Minibinder design against a GNAT family acetyltransferase

The target is a GNAT family acetyltransferase from Lactobacillaceae.

Target sequence: MTVTIRPLQETDIPPLWQIAYGQAHEEWQNWNGPYFHDKPMTEEEMRAWAGDHFKNGIFVNGQPVGAVFAYYEDGQMKRWLDIGIVIYADDEWGQGIGTTALRLWLTKVFSMTDLPHIGLTTWSGNQRMMRSAEKLGMQKEAQVRQVRYWQNRYWDSVKYGILREEWEHQQ

Starting binder sequence: MSELEEYVEDLKRAIREKDEKAIIRVVARFFNHGNGSYSVLMDAVDSVPTDGLEEYRSMVEDLYEKFRPFYQ

Computed backbone of the complex, before any changes:
């Protein structure tokens, strides 16, 4: 099983969109910030979303299964960068695909910027993402208690981060 | 003109021209460059003259919710 990442191309969008939104409800939506209650993207919206250098597709044996991305937590100051991941295909392939894709993405993002820190935000209901961050050597830097509401209860927002020197030591 | 001011002007122009594909692209670019401020987006929408405004306001709010980057 080979996991790769590369920039999304327009020809990737129809099959990726079908995996993400082809059914009325997809399992990945229960893990990906479900407390936002996001509406599905149209294909045109996904094409627009995918169209920059901070987006890469995740491919397993050449098939698109999800995306990795980056965004500035501090907006226009551009000194604080977080990464994210979504795996649209059923996650029965387990944490191995997500952790592998994030490792590839951390390597690429550190090469694309001079920033000393890369972060990742998840929530206390997503134990798989929290374990993936830990396997990557990221430190839990914040846990904001009871700020996410889902399934009639409160959950935490959790932030992880890694310093460039820590990442380079692990290489 | 700052990068943020450019995006705001592009959004205003897209709304005035009723160009839905341009609205989608501008809001996506706004987030892809780290601009996630609801108030900045909605201030731009509210600055456009009123005819047709309410339908595009709802559209921009929906796009905001779809494109915000984290909590995955």
């Amino acid at each position: 099983m080979t996991v790769t990442i590369r920039p999304l191309q327009e020809t990737d969008i129809p099959p990726l969109w079908q995996i993400a939104y082809g059914q009325a409800h997809e399992e990945w939506q229960n893990w990906n910030g479900p407390y936002f209650h996001d509406k599905p993207m149209t294909e045109e919206e996904m094409r627009a979303w995918a169209g920059d250098h901070f987006k890469n597709g995740i491919f397993v044996n050449g098939q698109p299964v999800g995306a990795v991305f980056a965004y500035y937590e501090d907006g226009q100051m551009k000194r604080w960068l977080d990464i994210g991941i979504v795996i649209y295909a059923d996650d029965e392939w387990g944490q191995g695909i997500g952790t592998t894709a994030l490792r590839l993405w951390l390597t690429k993002v550190f090469s694309m910027t001079d920033l000393p820190h890369i972060g990742l935000t998840t929530w206390s209901g997503n134990q798989r993402m929290m374990r993936s961050a830990e396997k990557l050597g990221m430190q839990k830097e914040a846990q904001v208690r009871q700020v996410r509401y889902w399934q009639n209860r409160y959950w935490d927002s959790v932030k992880y981060g890694i310093l460039r020197e820590e990442w380079e030591h692990q290489q | 003109m700052s990068e943020l001011e450019e995006y705001v002007e592009d959004l205003k122009r897209a709304i005035r021209e009723k160009d839905e594909k341009a609205i989608i692209r501008v809001v996506a670019r706004f987030f892809n460059h780290g601009n996630g401020s609801y108030s900045v987006l909605m201030d731009a929408v509210d600055s456009v003259p009123t005819d047709g405004l309410e339908e595009y306001r709802s559209m921009v709010e929906d796009l905001y919710e779809k494109f915000r980057p984290f909590y995955q």

All structures and binding outcomes here are predictions, with no affinity measurements behind them.

The first candidate combines the binder mutations E3→F, K66→I and F70→E, and it ranks worse than the starting sequence. Binder E3 gives up its salt bridge to target K78. In helix 4, I66 reaches target H37 but lacks the lysine's salt bridge to target E45. In the tail, E70 gains hydrogen bonds to target N32 and H37. The lost charge pairs may outweigh these gains, though no single mutation can be blamed. The start remains the parent sequence.

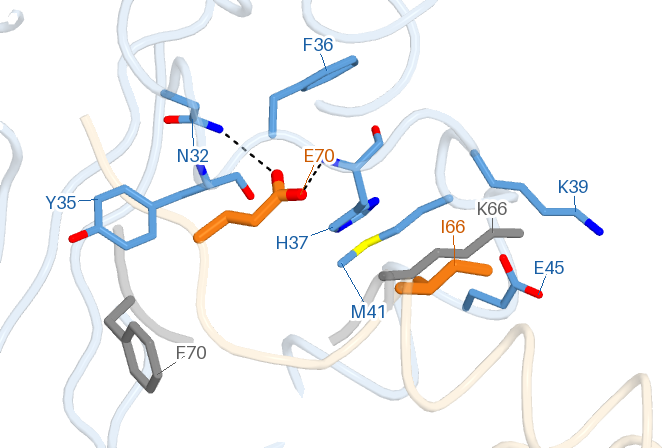
K66→I and F70→E near target N32, H37 and E45, with old side chains in gray, new ones in orange and target residues in blue. Dashes in these pictures mark polar contacts in a single prediction; the text goes by what most predictions agree on, which may be fewer bonds.

With F70→R alone, predicted binding is unchanged. The phenylalanine only grazes target Y71, whereas the arginine rests against target F36 and forms a salt bridge with D38. Binder K66 meanwhile loses contact with target M41, which may offset the gain. The mutation is not kept.

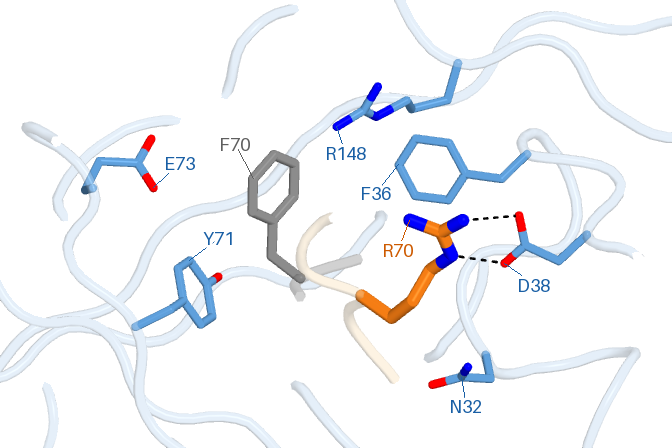
F70→R with target F36, D38 and Y71.

H33→D ranks better and becomes the parent sequence. At the end of binder helix 2, the histidine only brushes target G75, Q76 and K78, while the aspartate version makes backbone hydrogen bonds to Q76 and K78. Binder K21 and I24 also gain contact with target E44. Closer seating of the helix plausibly outweighs both the like charge of nearby target D52 and the loss of binder E3's salt bridge to K78.

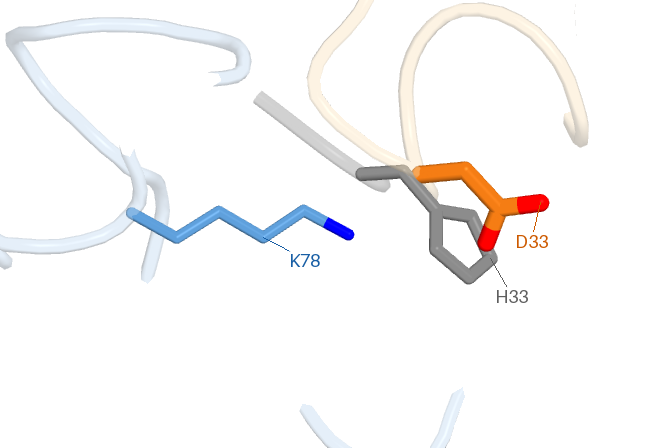
H33→D beside target K78.

I24→T is predicted to be severely damaging and is dropped. The isoleucine in binder helix 2 lies against target E44 and E45, and the threonine reaches only E45. Glutamates have nonpolar stems beneath their charged tips, so a likely explanation is that a polar hydroxyl suits this packing site poorly.

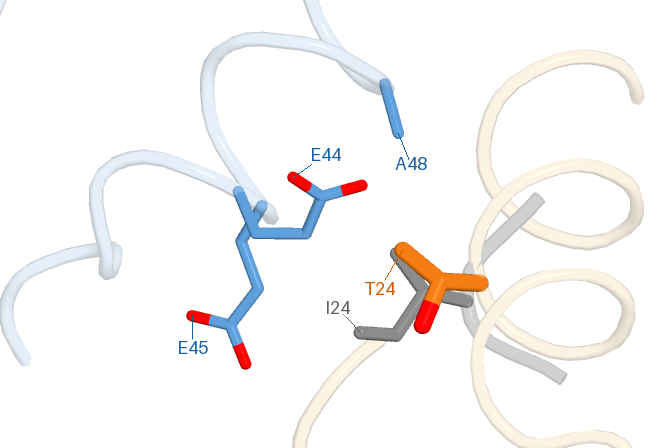
I24→T with target E44, E45 and A48.

The charge reversal E55→K leaves predicted binding unchanged. Neither residue at this helix 4 position holds a contact with the target, and the parent sequence stays.

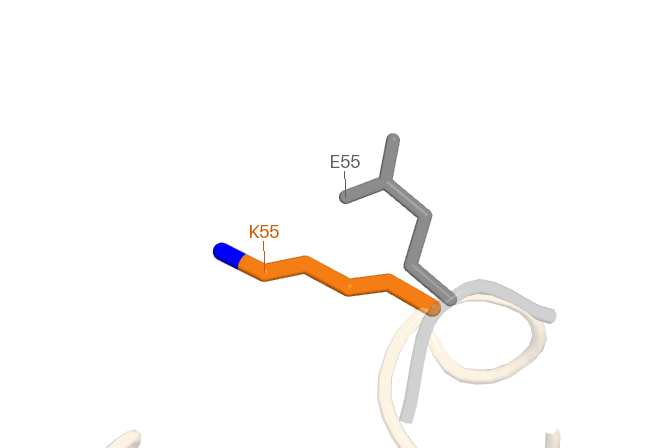
E55→K, with no target residue close enough to draw.

N35→Y is predicted to be tolerated, without benefit. In the binder loop after helix 2, a hydrogen bond to target Q76 gives way to ring packing against the same residue, apparently an even trade. Binder I24 also loses contact with target E44, so that contact alone seems dispensable. The parent sequence is retained.

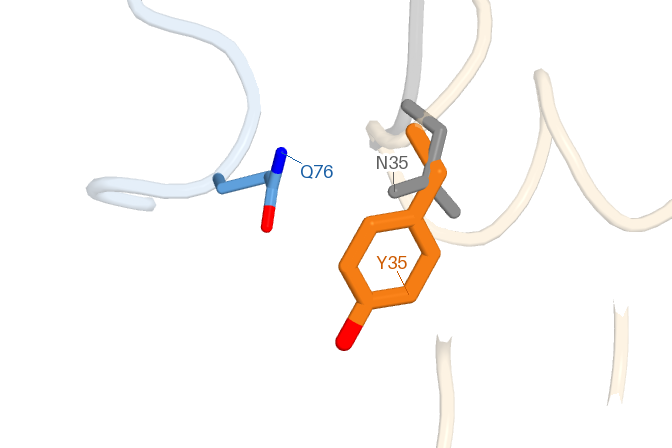
N35→Y beside target Q76.

Predicted binding is improved when F30→L, N35→Y and M59→F are made together, and all three are carried forward. Binder Y35 again trades the hydrogen bond to target Q76 for packing. Position 30 in helix 2 stays clear of the target, and F59 in helix 4 gains only a glancing contact with target E45. Since N35→Y alone is neutral, the gain presumably involves one or both of the others. They may adjust the packing between the binder's helices, but the target contacts do not explain the result.

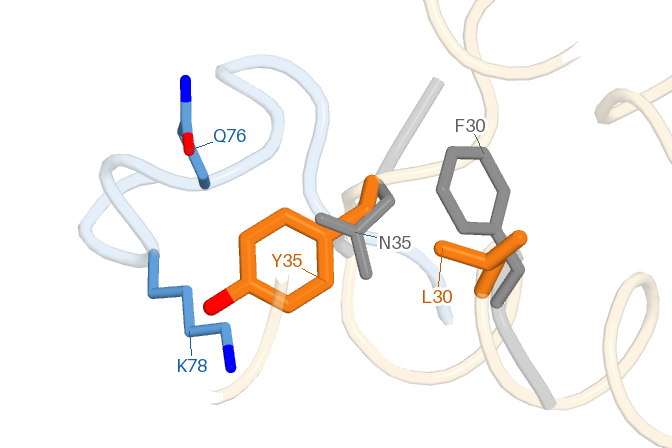
N35→Y and F30→L with target Q76 and K78.

S39→E ranks level with the new parent sequence and is not kept. This helix 3 position has no lasting target contact as serine or glutamate, so the added charge has no evident partner.

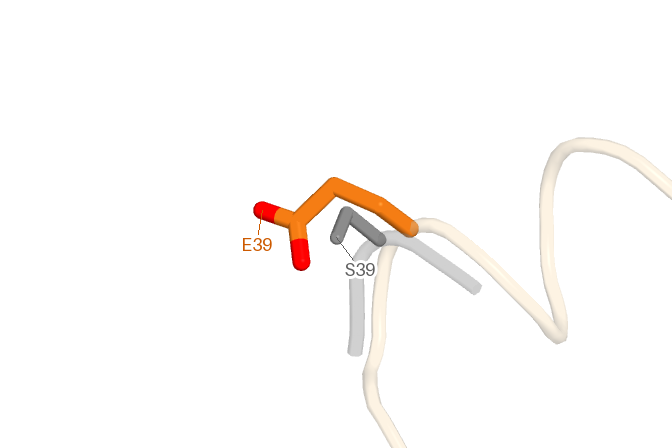
S39→E, with no target residue within drawing range.

Y71→K makes no difference to predicted binding. The binder's tail tyrosine lies against the target's own Y71 and T121, while the lysine lies against target F36. The tail seems able to use either surface, and the parent sequence keeps its tyrosine.

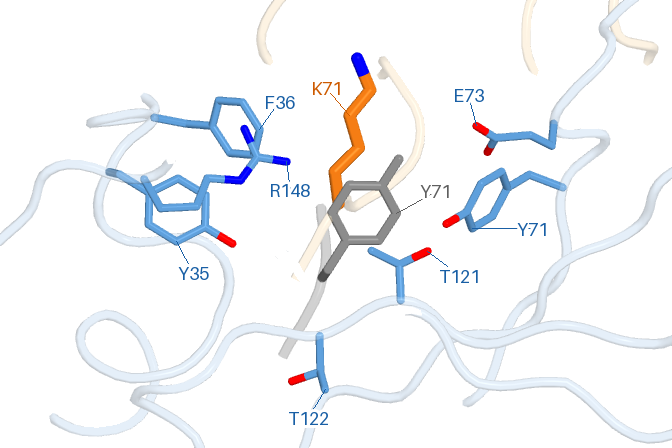
Binder Y71→K with target F36, Y71 and T121.

The candidate carrying A28→S, F67→W and Y71→L ranks far worse and is discarded. In helix 2, S28 stays against target A48 and adds a hydrogen bond to its backbone. W67 keeps the phenylalanine's contacts with target M41, E45 and W49 and extends to A48. Binder L71 loses target T121 but gains a backbone hydrogen bond to target Y71. The binder also moves on the target, which could reflect crowding by the larger ring or the serine, although neither is tested alone.

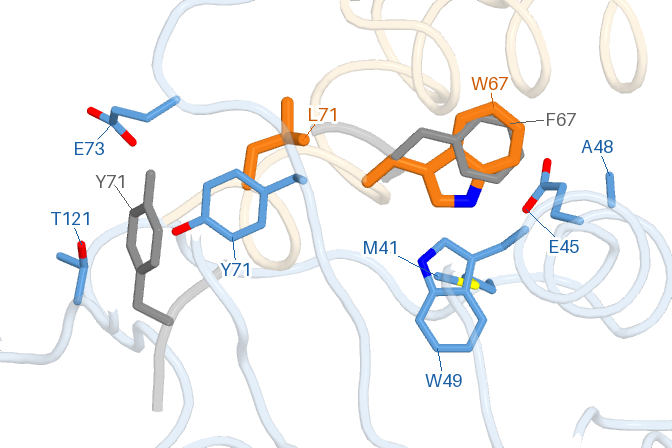
Binder F67→W and Y71→L with target M41, A48, W49 and Y71.

For G36→A, predicted binding is unchanged. This binder loop position stays off the target either way and appears to accommodate a methyl group. The glycine is retained.

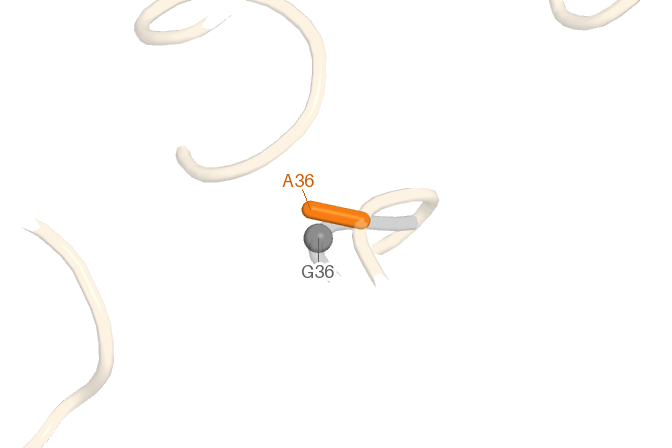
G36→A, with no target residue near enough to show.

Y71→I is predicted to be tolerated but brings no advantage. The isoleucine leaves target Y71, keeps T121, adds F36 and T122, and makes backbone hydrogen bonds to target N32 and G33. Neighbouring tail residues gain contacts too. As with lysine here, rearranging the tail appears to matter little, and the parent sequence stands.

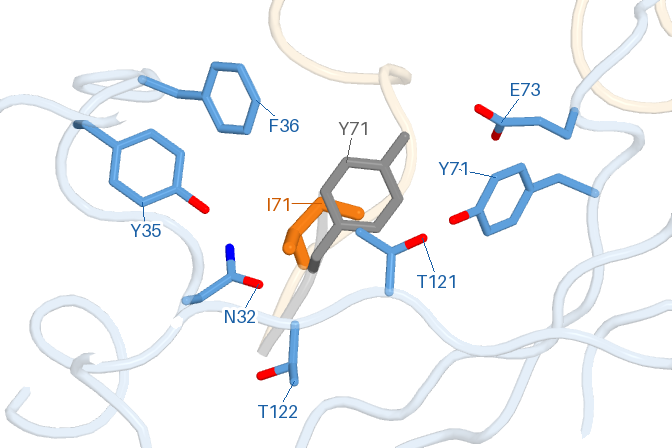
Binder Y71→I with target N32, F36, T121 and T122.

Together, Y35→F, E65→H and F67→E sharply reduce predicted binding, and none is kept. Binder F35 still lies against target Q76, but H65 loses a backbone hydrogen bond to target H37. E67 retains only a faint contact with W49 from the target's M41, E45 and W49 patch, and the binder is displaced. Putting a carboxylate on a largely hydrophobic patch beside another acid is the likeliest cause, though the combination cannot establish it.

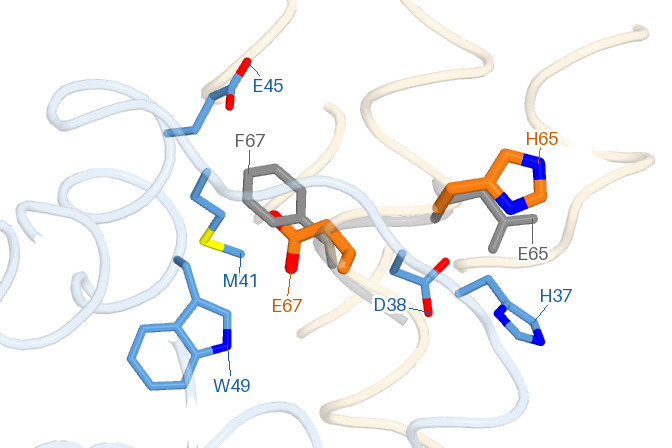
F67→E and E65→H with target H37, M41, E45 and W49.

L63→R, P69→S and Y71→M, made together, rank much worse and are dropped. In helix 4, R63 adds a salt bridge to the leucine's contact with target E45. S69 leaves target Y71 for F36 and a hydrogen bond to D38, while binder M71 keeps target Y71 and loses T121. The binder settles differently, with its D62 no longer lying against target K39, nor its F67 against E45. The long arginine may disturb the helix's fit, or losing the proline may loosen the tail.

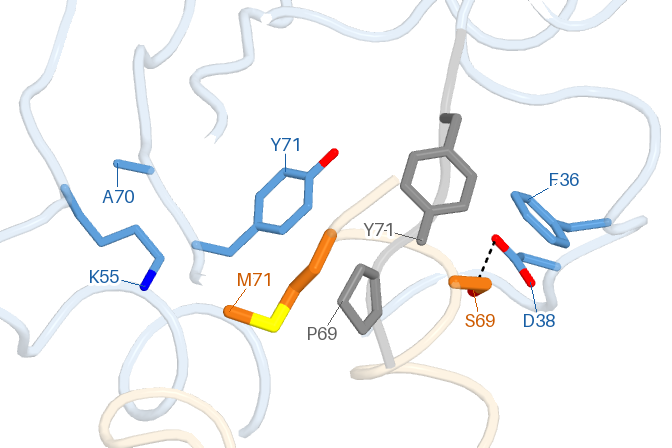
Binder Y71→M and P69→S with target F36, D38 and Y71, the old binder overlaid on the new pose.

The set E3→Q, I24→V and F67→L is predicted to be tolerated, with no gain, and is not adopted. Position 3 is off the target before and after. Binder V24 contacts target E45 but not E44, just as threonine does. The two are similar in shape, which points to polarity as threonine's problem. L67 holds only target W49, but the binder repositions and its F70 moves onto M41 and W49, perhaps compensating for the smaller side chain.

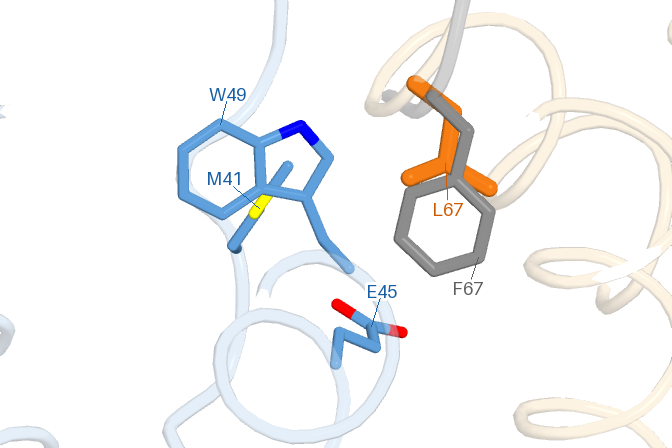
F67→L with target M41, E45 and W49.

V40→T ranks about the same as the parent sequence, which stays. Neither side chain at this helix 3 position engages the target, which may be why a hydroxyl is accepted here and not at binder position 24.

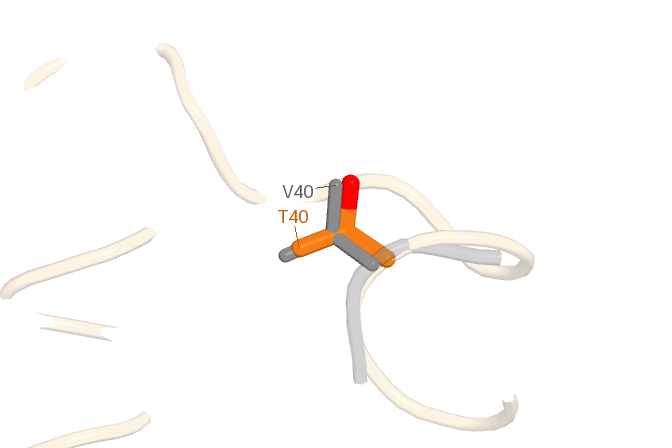
V40→T, with no target residue close enough to appear.

With S2→T, E6→R and E20→K, predicted binding is again unchanged, and they are not kept. These positions, at the N-terminus and in helices 1 and 2, stay out of contact with the target. Binder R68 picks up target F36 without evident benefit.

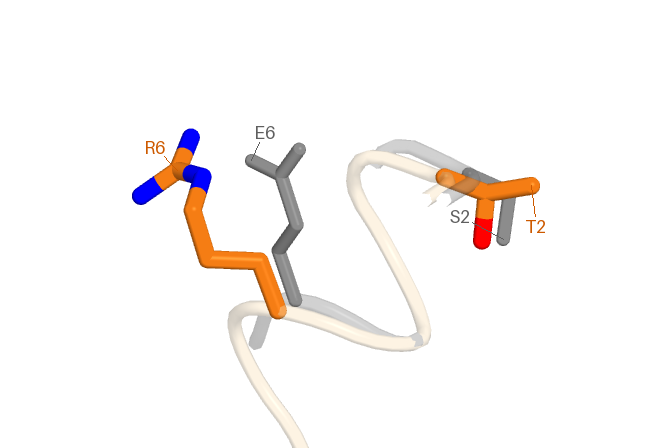
S2→T and E6→R, with no target residue in range.

The best design carries F30→L, H33→D, N35→Y and M59→F. It ranks far better than the start, and its interface is predicted with confidence.

Final binder sequence: MSELEEYVEDLKRAIREKDEKAIIRVVARLFNDGYGSYSVLMDAVDSVPTDGLEEYRSFVEDLYEKFRPFYQ

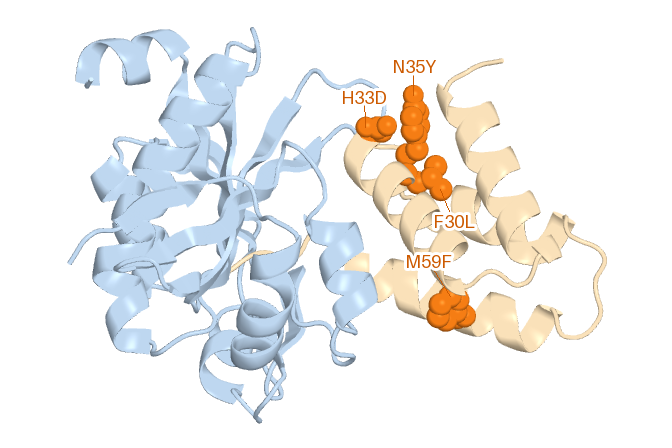
The final complex, with the target in pale blue, the binder in pale orange and side chains that differ from the start as orange spheres.

The predictions favor a binder that sets helices 2 and 4 against the target surface formed by M41, E44, E45, A48 and W49. Binder position 24 is best kept hydrophobic, as isoleucine or possibly valine, and position 67 appears to suit phenylalanine or, with the tail's help, leucine. The best design also keeps a small A28 against target A48 and a nonpolar L63 against E45, though neither is tested alone. Around this patch, binder R25, K66 and D62 form salt bridges with target E44, E45 and K39, and binder N32 hydrogen-bonds to target K55.

At the end of helix 2, the predictions favor aspartate over histidine at binder position 33, with backbone hydrogen bonds to the target's Q76 and K78 loop. Position 35 accepts asparagine or tyrosine, and L30 and F59 are favored as a set with Y35. Tail positions 70 and 71 tolerate the single changes tried, and charge changes away from the interface offer no predicted gain. The clearest thing to avoid is a polar residue at binder position 24. Acidic or oversized residues at 67, arginine at 63 and loss of K66 or P69 also deserve caution, although each is seen only in combination with other mutations.